User: How does this antibody Fv sit on its target, a (2Fe-2S) ferredoxin domain-containing protein from Cyanobacteriota?

Target: MESSRQVLVCQYVNCQSSGSEAVLSAFRANPVAGVEVVASECQGQCSVGPTVRVLPDETWYCRVKPEDVIEIVDHHLWDGKPVERLLHPRFHPKF

Starting design: VH: EVQLVQSGAEVKKPGSSVKVSCKASGGTATRSFVSWVRQAPGQGLEWMGVIDVNKGLTNYAQKFQGRVTITADESTSTAYMELSSLRSEDTAVYYCARLNIGYSPENWGEYWGQGTLVTVSS VL: NFMLTQPHSVSESPGKTVTISCTRSSGSIERFYAQWYQQRPGSAPTTVIYDNDDRASGVPDRFSGSIDSSSNSASLTISGLKTEDEADYYCQSYDDNVALWVFGGGTKLTVL

Backbone model:
């Protein structure tokens, strides 16, 4: 689907205590065509929050700060290249 | 709850190969990874390698490069670890560990098989 | 490569608190996350803590994980010790340089 990519920003209480509201706002301030930014519930990784997922890519970002959002937008959402330093190692082992 | 059942104990001669299976039952996940970990008698845990079950991609510890092959068959929910050119120091209990990832916490989990003893002796 | 150094053994009385350390020799343990596994004698390991301080399903809240960035170490703390906590405990972390997972040497916990 042409507008099916979603960026899920975890807004569960643990992620909010790590600053996920500012991350959500930063994504919404940098819209990308065909990408929907969604406030999400707990994704099971809140202790390493703020947690951001990109679907259908199945990318898991951890410890995302508002200043990281531009890099995700430019490199991942526009150029299709995940930001490796933010990837959750258990879900994105190098191959 | 997901359960992992491994194939039974094996006795092998030096120079031969062993293939251990790890079958998962229960649970649903959008992504899964299976790691293989071994433990020699009286020793600690040693990571051997991992497979991304969905993509078929593998990575192996350098110690085992060239001797280990990890595969998965999604139709049977079974992962395999094959270790070739066996030596006496390969005598160990071999464990599989499966990481399941889903959209909600109840679909996320890491599960361990019961272990498979492989004994390499002349 | 890096090493994860754990004490060989620790002991403490029932009802007390014990802390098991895991020091990473190079590279950041905070950045690459730590896991903790419990292995009772004759049994397979089970996951206790993942991602530094998240408890695996079914693990009592008396088990907790933490990170000390200044010493580059992870810790597993078990409060209200019970005799069934007697086991070997392993930490694990990721080696980004070689794309491998590394276990610590393990710690035998004795509950006296």
């Amino acid at each position: 689907m042409e507008s099916s990519r979603q960026v899920l920003v975890c807004q569960y209480v643990n992620c909010q205590s790590s600053g996920s509201e500012a991350v959500l706002s930063a994504f919404r301030a940098n819209p990308v065509a065909g990408v929907e930014v969604v406030a999400s519930e707990c994704q099971g990784q809140c202790s390493v929050g703020p947690t951001v997922r990109v679907l259908p890519d199945e990318t898991w970002y951890c410890r995302v700060k508002p200043e990281d959002v531009i890099e995700i937008v430019d490199h991942h959402l526009w150029d299709g290249k995940p930001v490796e330093r933010l990837l959750h190692p258990r879900f994105h082992p190098k191959f | 709850e997901v359960q992992l059942v491994q194939s039974g104990a094996e006795v092998k001669k030096p120079g031969s190969s062993v293939k251990v299976s790890c079958k998962a039952s229960g649970g649903t996940a959008t992504r899964s990874f299976v790691s293989w970990v071994r433990q020699a008698p009286g020793q600690g845990l040693e990571w051997m390698g991992v497979i991304d079950v969905n993509k078929g991609l593998t990575n192996y510890a350098q110690k085992f490069q060239g001797r280990v092959t990890i595969t998965a068959d999604e139709s049977t929910s079974t992962a395999y670890m094959e270790l070739s050119s066996l030596r006496s120091e390969d005598t160990a209990v071999y464990y599989c560990a499966r990481l399941n990832i889903g959209y909600s916490p109840e679909n996320w989990g890491e599960y361990w098989g019961q272990g498979t003893l492989v004994t390499v002796s002349s | 490569n890096f090493m994860l150094t754990q004490p060989h053994s620790v002991s403490e009385s029932p009802g007390k608190t014990v802390t098991i350390s895991c020091t990473r020799s190079s590279g950041s343990i905070e950045r690459f996350y730590a896991q903790w596994y419990q292995q009772r004698p004759g049994s397979a390991p089970t996951t206790v803590i993942y991602d530094n301080d998240d408890r695996a399903s079914g693990v009592p809240d008396r088990f907790s994980g933490s990170i000390d960035s200044s010493s580059n170490s992870a810790s597993l703390t078990i409060s209200g010790l019970k005799t069934e906590d007697e086991a070997d405990y392993y930490c694990q972390s990721y080696d980004d340089n070689v794309a491998l997972w590394v276990f610590g040497g393990g710690t035998k916990l004795t509950v006296l």

Reply: Every structure and binding outcome here is a prediction from a modeled complex, not a measurement. H: and L: mark the binder's heavy and light chains, target residues have no prefix, and numbering is sequential along each chain.

The Fv gathers around the target loop from H88 to F95. CDR-H3 lies against R90 and F91 and reaches the strand residues L55 and W60, while CDR-H2 covers F95. CDR-L1 and CDR-L3 meet at P89, and CDR-L2 hydrogen-bonds to S47 in another loop. Each variant is built on the running best and compared with it.

User: What happens with H:L99→F and H:E110→D?

Reply: The pair is predicted to be tolerated, leaving the running best unchanged. In CDR-H3, the shorter aspartate keeps the salt bridge to R90. Phenylalanine still rests on R90 but gives up leucine's contact with F91. H:N100 picks up both target residues, perhaps offsetting this and the loss of H:I101 on F91 and H:Y103 on L55.

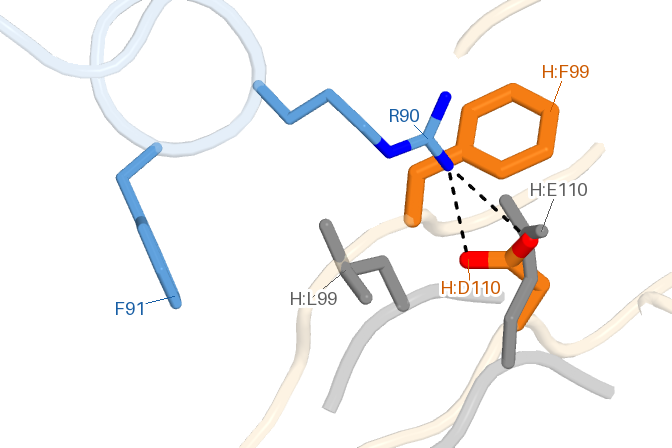
H:L99→F and H:E110→D beside R90 and F91, with old side chains gray, new ones orange and target residues blue. Here and below, any dashes link polar atoms that lie close in one sampled model; the text counts only contacts that most of the models share.

User: And H:W108→M?

Reply: This mutation is predicted to be advantageous and is carried forward. The CDR-H3 tryptophan lies against R90 and F91, whereas methionine contacts W60 and F91. A slimmer, flexible hydrophobic chain may fit these aromatic rings better. The gain comes even though H:E110 loses its salt bridge to R90.

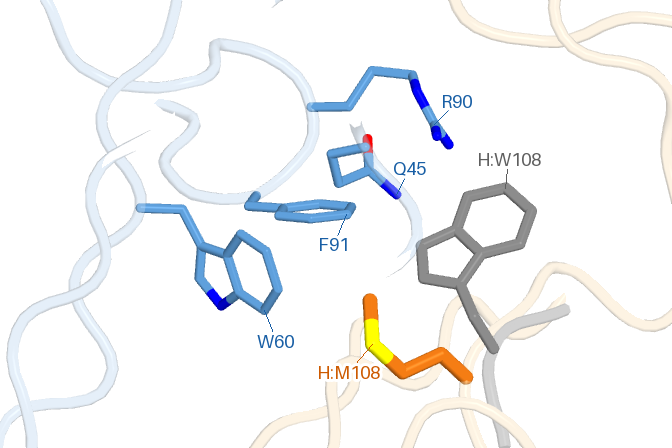
H:W108→M with Q45, W60, R90 and F91.

User: What about L:Y94→I with L:D96→S?

Reply: Together they are predicted to be advantageous, making a new running best. In CDR-L3, isoleucine keeps P89 and adds R90, surrendering tyrosine's contact with P93 and hydrogen bond to the K94 backbone. Where aspartate only grazes K94, serine settles against P89 and bonds to K94 backbone to backbone. The small residue may let the loops approach, though this comparison cannot divide the credit.

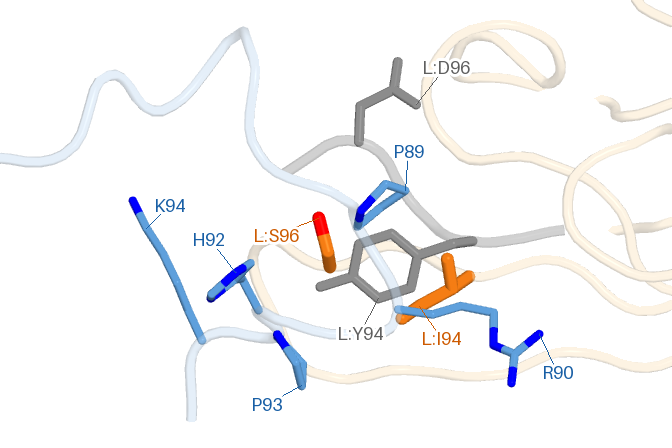
L:Y94→I and L:D96→S with P89, R90, P93 and K94.

User: How do H:L57→S and L:D51→L fare?

Reply: They are predicted to be tolerated, and neither is kept. Serine in CDR-H2 touches F95, as leucine does. In CDR-L2, L:L51 trades a hydrogen bond to H88 for nonpolar contact with V48 and H88, and L:D53 loses its bond to S47. Added packing may balance the lost polar contacts.

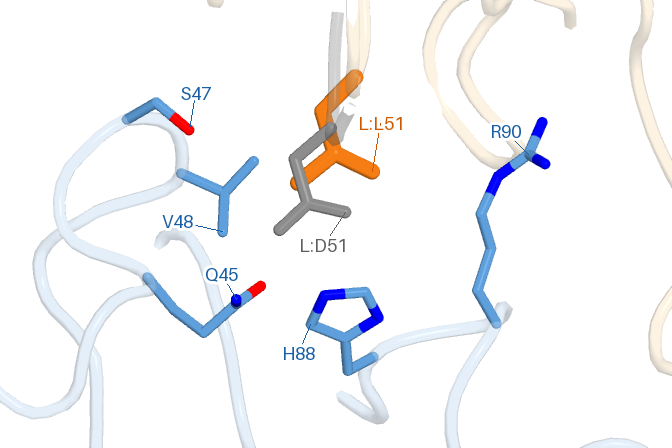
L:D51→L with S47, V48, H88 and R90.

User: What does L:F32→Q do?

Reply: It is predicted to be neutral, so the running best stands. This CDR-L1 position only brushes P89 with either side chain, suggesting that the aromatic ring contributes little to the interface.

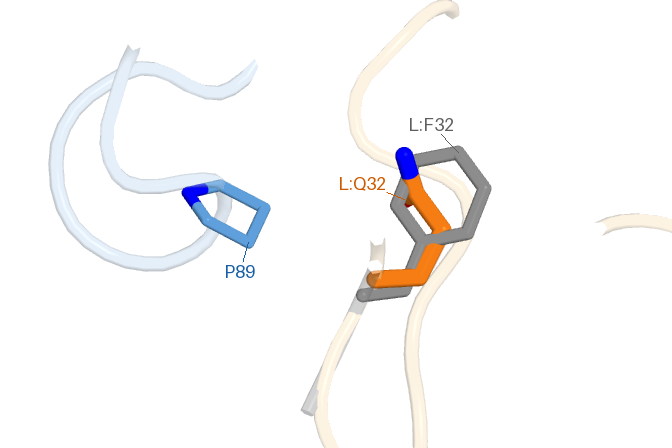
L:F32→Q beside P89.

User: And H:Y103→L with L:S96→W?

Reply: This variant is predicted to be tolerated but is not adopted. Leucine in CDR-H3 loses tyrosine's contact with L55 and its backbone hydrogen bond to R53. Tryptophan preserves serine's P89 contact and K94 backbone bond while spreading over E84, L87, H92 and P93. A gain on one chain may cancel a loss on the other.

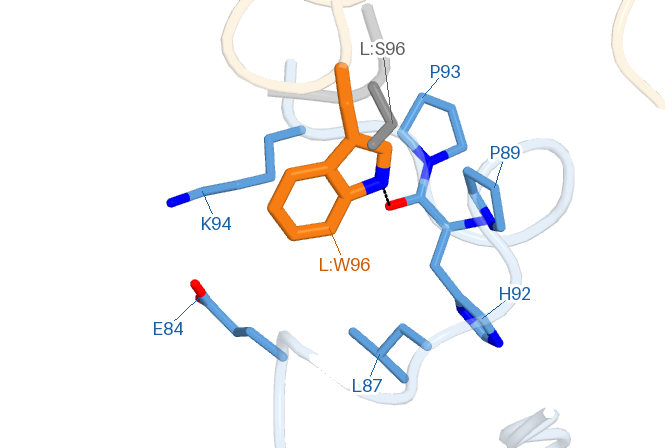
L:S96→W with E84, L87, P89, H92, P93 and K94.

User: What comes of H:I101→F?

Reply: The swap is predicted to be tolerated, with no gain to carry forward. Both side chains lie against F91 from CDR-H3, so either hydrophobic shape seems to serve. Nearby, H:P105 loses touch with Q43.

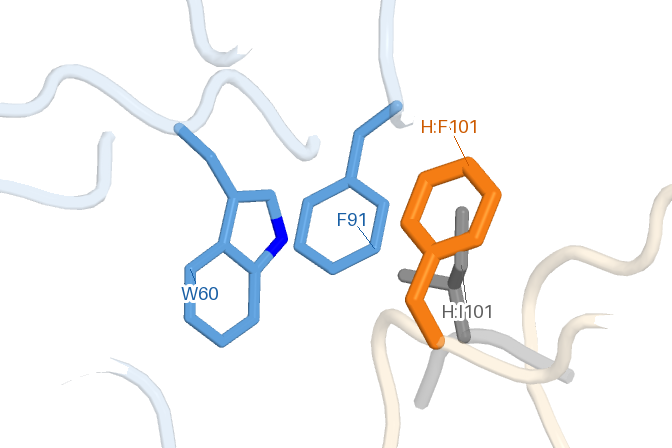
H:I101→F with W60 and F91.

User: How about H:F33→L and L:Q35→E?

Reply: The combination is predicted to be neutral and is left behind. In CDR-H1, phenylalanine spans F91, P93 and F95, while leucine reaches only P93. In CDR-L1, glutamate turns glutamine's hydrogen bond with R90 into a salt bridge. That charge pairing could compensate for the reduced hydrophobic cover.

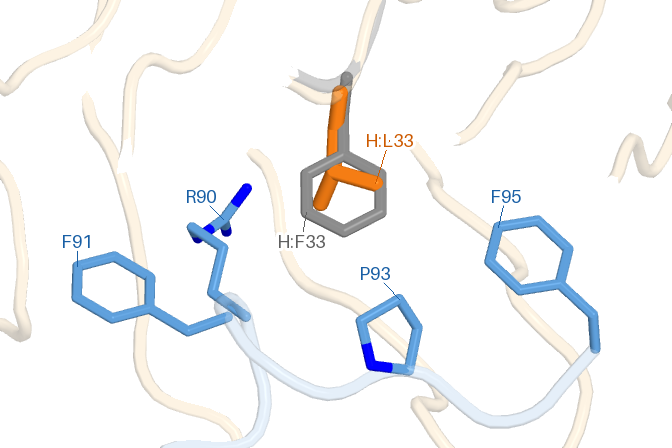
H:F33→L with R90, F91, P93 and F95.

User: What is the effect of H:T30→N?

Reply: It is predicted to be tolerated, and threonine stays. Threonine in CDR-H1 scarcely reaches E58, whereas asparagine rests against it and forms a hydrogen bond. The new bond may do little more than replace bonds to water.

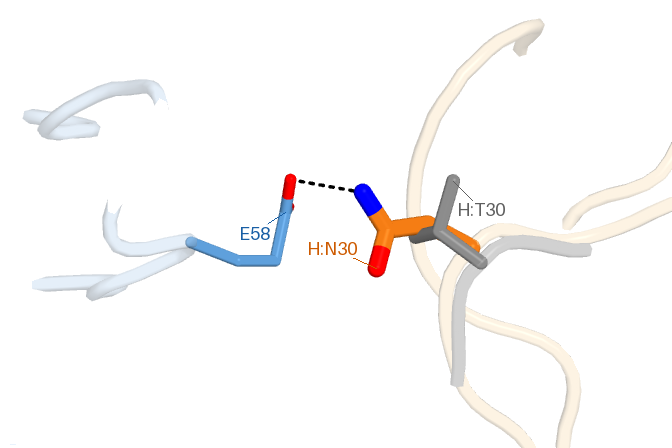
H:T30→N beside E58.

User: And L:D54→Y?

Reply: This is predicted to be neutral, leaving the running best in place. Tyrosine in CDR-L2 stays against S47 without aspartate's hydrogen bond, and L:D53 loses its own bond to S47. These particular bonds appear dispensable.

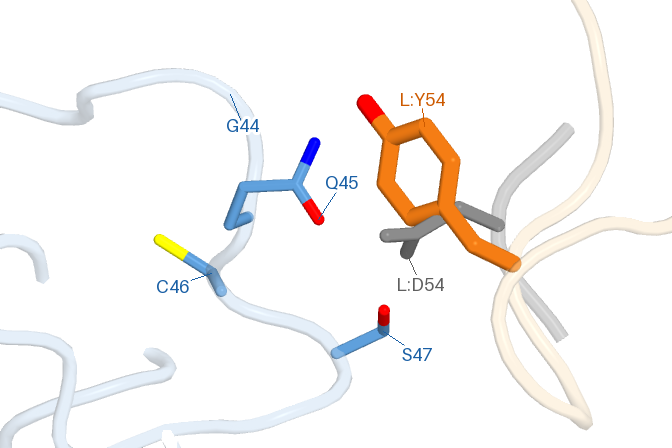
L:D54→Y with G44, Q45, C46 and S47.

User: What happens with H:G102→Q and L:I94→W?

Reply: The pair is predicted to be damaging and is dropped. Glycine's backbone in CDR-H3 hydrogen-bonds to R53, but glutamine only skims R53 and W60. Tryptophan keeps R90 while shifting from P89 to P93, which L:W101 stops touching. Either the lost bond or crowding in CDR-L3 could be responsible.

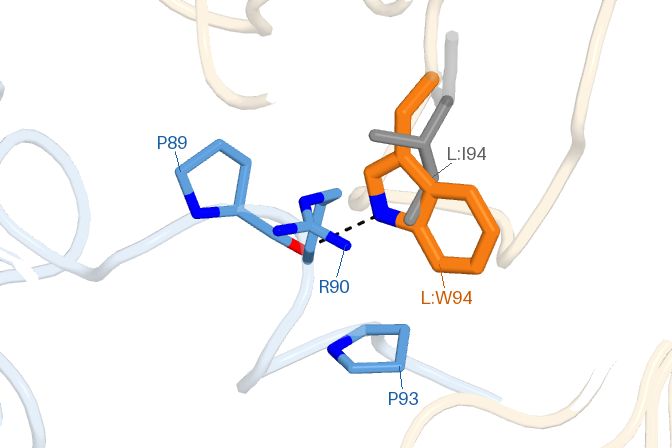
L:I94→W with P89, R90 and P93.

User: What about H:G102→N with L:F32→E?

Reply: This variant is predicted to be advantageous and becomes the running best. Asparagine retains glycine's backbone bond to R53, and glutamate is as marginal to P89 as phenylalanine, so their own contacts do not explain the gain. Elsewhere, H:I101 meets W60 and H:Y103 hydrogen-bonds to E58. CDR-H3 may sit better against the strands, but neither mutation can be credited alone.

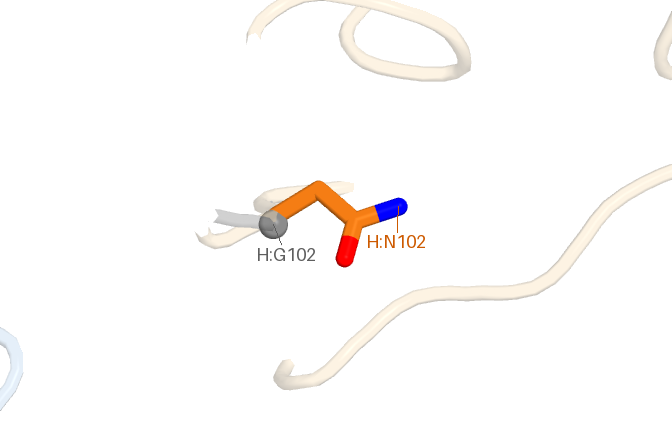
H:G102→N, with no target residue near enough to draw.

User: How do H:T30→I and H:L57→D fare?

Reply: They are predicted to be tolerated, without displacing the running best. H:T30 now hydrogen-bonds to E58, and isoleucine replaces that bond with simple packing. Aspartate maintains leucine's contact with F95, as serine does, which suggests that H:57 is undemanding.

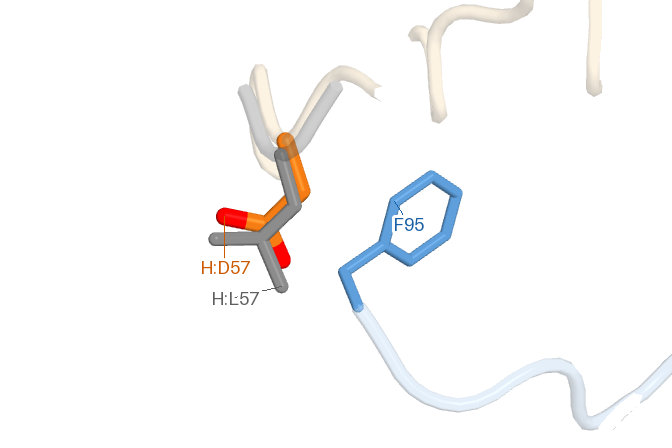
H:L57→D beside F95.

User: And H:V50→W with H:L99→E?

Reply: These are predicted to be severely damaging and are discarded. Tryptophan in CDR-H2 adds P93 to valine's F95 contact, while L:W101 loses P93. Glutamate stays against F91 and exchanges leucine's packing against R90 for a salt bridge. The contacts alone do not explain so large a drop. Plausibly, tryptophan crowds its neighbors, or burying a charge beside F91 costs more than the salt bridge returns.

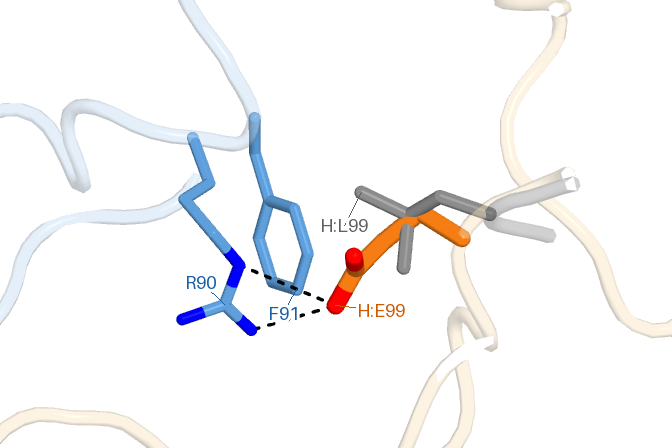
H:L99→E with R90 and F91.

User: What do L:Y33→G and L:N97→S do?

Reply: The result is predicted to be damaging, so neither is kept. The CDR-L1 tyrosine bridges V48, C62, H88 and P89, while glycine makes no lasting contact. In CDR-L3, asparagine and serine alike hardly reach K94. Removing the ring is the likelier cause, though the variant does not isolate it.

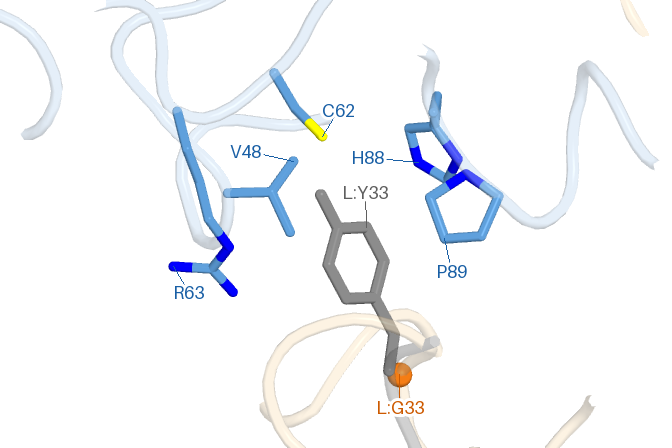
L:Y33→G with V48, C62, R63, H88 and P89.

User: How about L:Q35→R and L:D51→S?

Reply: This combination is predicted to be damaging, and the running best holds. Arginine replaces glutamine's hydrogen bond to R90 with a nearby positive charge. Serine bonds to Q45 and S47 but gives up aspartate's current contacts with V48 and H88 and its salt bridge to R90. Both mutations probably make the surroundings less welcoming to R90.

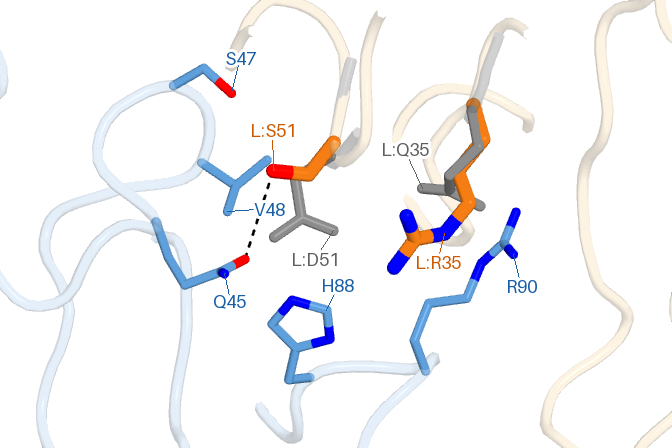
L:D51→S and L:Q35→R with Q45, S47, V48, H88 and R90.

User: What happens with L:S96→D?

Reply: Restoring the starting aspartate is predicted to be damaging, so serine remains. The P89 contact and the backbone bond to K94 disappear, and aspartate forms no salt bridge with that lysine. This single mutation shows that L:96 matters in its own right. Serine and tryptophan both support the backbone pairing, so the trouble may be aspartate's charge or conformational preference rather than its size.

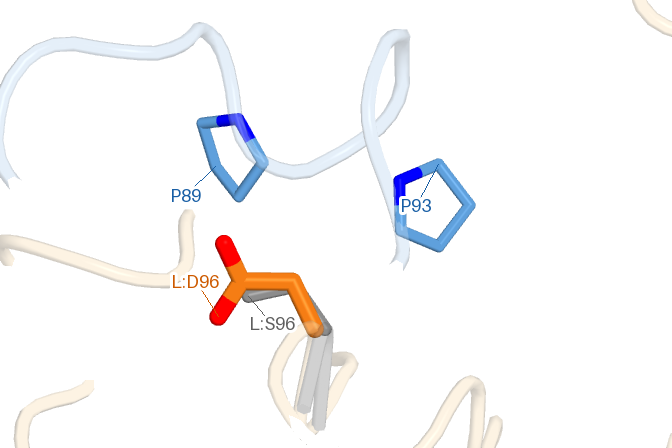
L:S96→D with P89 and P93.

User: Which design is best overall?

Reply: It carries H:G102→N, H:W108→M, L:F32→E, L:Y94→I and L:D96→S. This set is predicted to be strongly advantageous over the start, with a confidently modeled interface.

Its sequence is: VH: EVQLVQSGAEVKKPGSSVKVSCKASGGTATRSFVSWVRQAPGQGLEWMGVIDVNKGLTNYAQKFQGRVTITADESTSTAYMELSSLRSEDTAVYYCARLNINYSPENMGEYWGQGTLVTVSS VL: NFMLTQPHSVSESPGKTVTISCTRSSGSIEREYAQWYQQRPGSAPTTVIYDNDDRASGVPDRFSGSIDSSSNSASLTISGLKTEDEADYYCQSIDSNVALWVFGGGTKLTVL

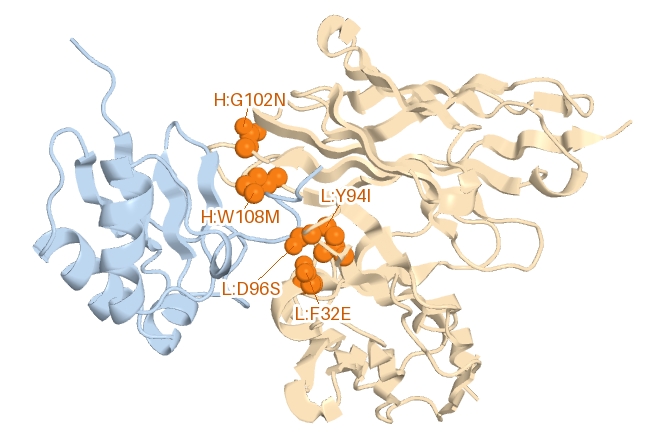
The whole final complex, with the target pale blue, the binder pale orange and side chains that differ from the start as orange spheres.

User: What does this target want from a binder?

Reply: The predictions favor hydrophobic cover along the H88 to F95 loop: L:Y33 against H88 and P89, L:I94 against P89 and R90, H:L99 and H:F33 around F91, and H:V50 at F95. Flexible methionine is preferred to tryptophan at H:108, where it joins H:I101 against W60 and F91.

They also favor polar or acidic light-chain partners for R90, at L:35 and L:51, and residues that preserve backbone hydrogen bonds, such as L:S96 with K94 and H:N102 with R53. H:30, H:57, L:32 and L:54 accept varied chemistry.

The clearest thing to avoid is aspartate at L:96. With less certainty, because the mutations come in pairs, the predictions disfavor removing the L:Y33 ring, placing a positive charge beside R90 while removing its acidic partner, combining H:Q102 with L:W94, and especially combining bulk at H:50 with an acid at H:99.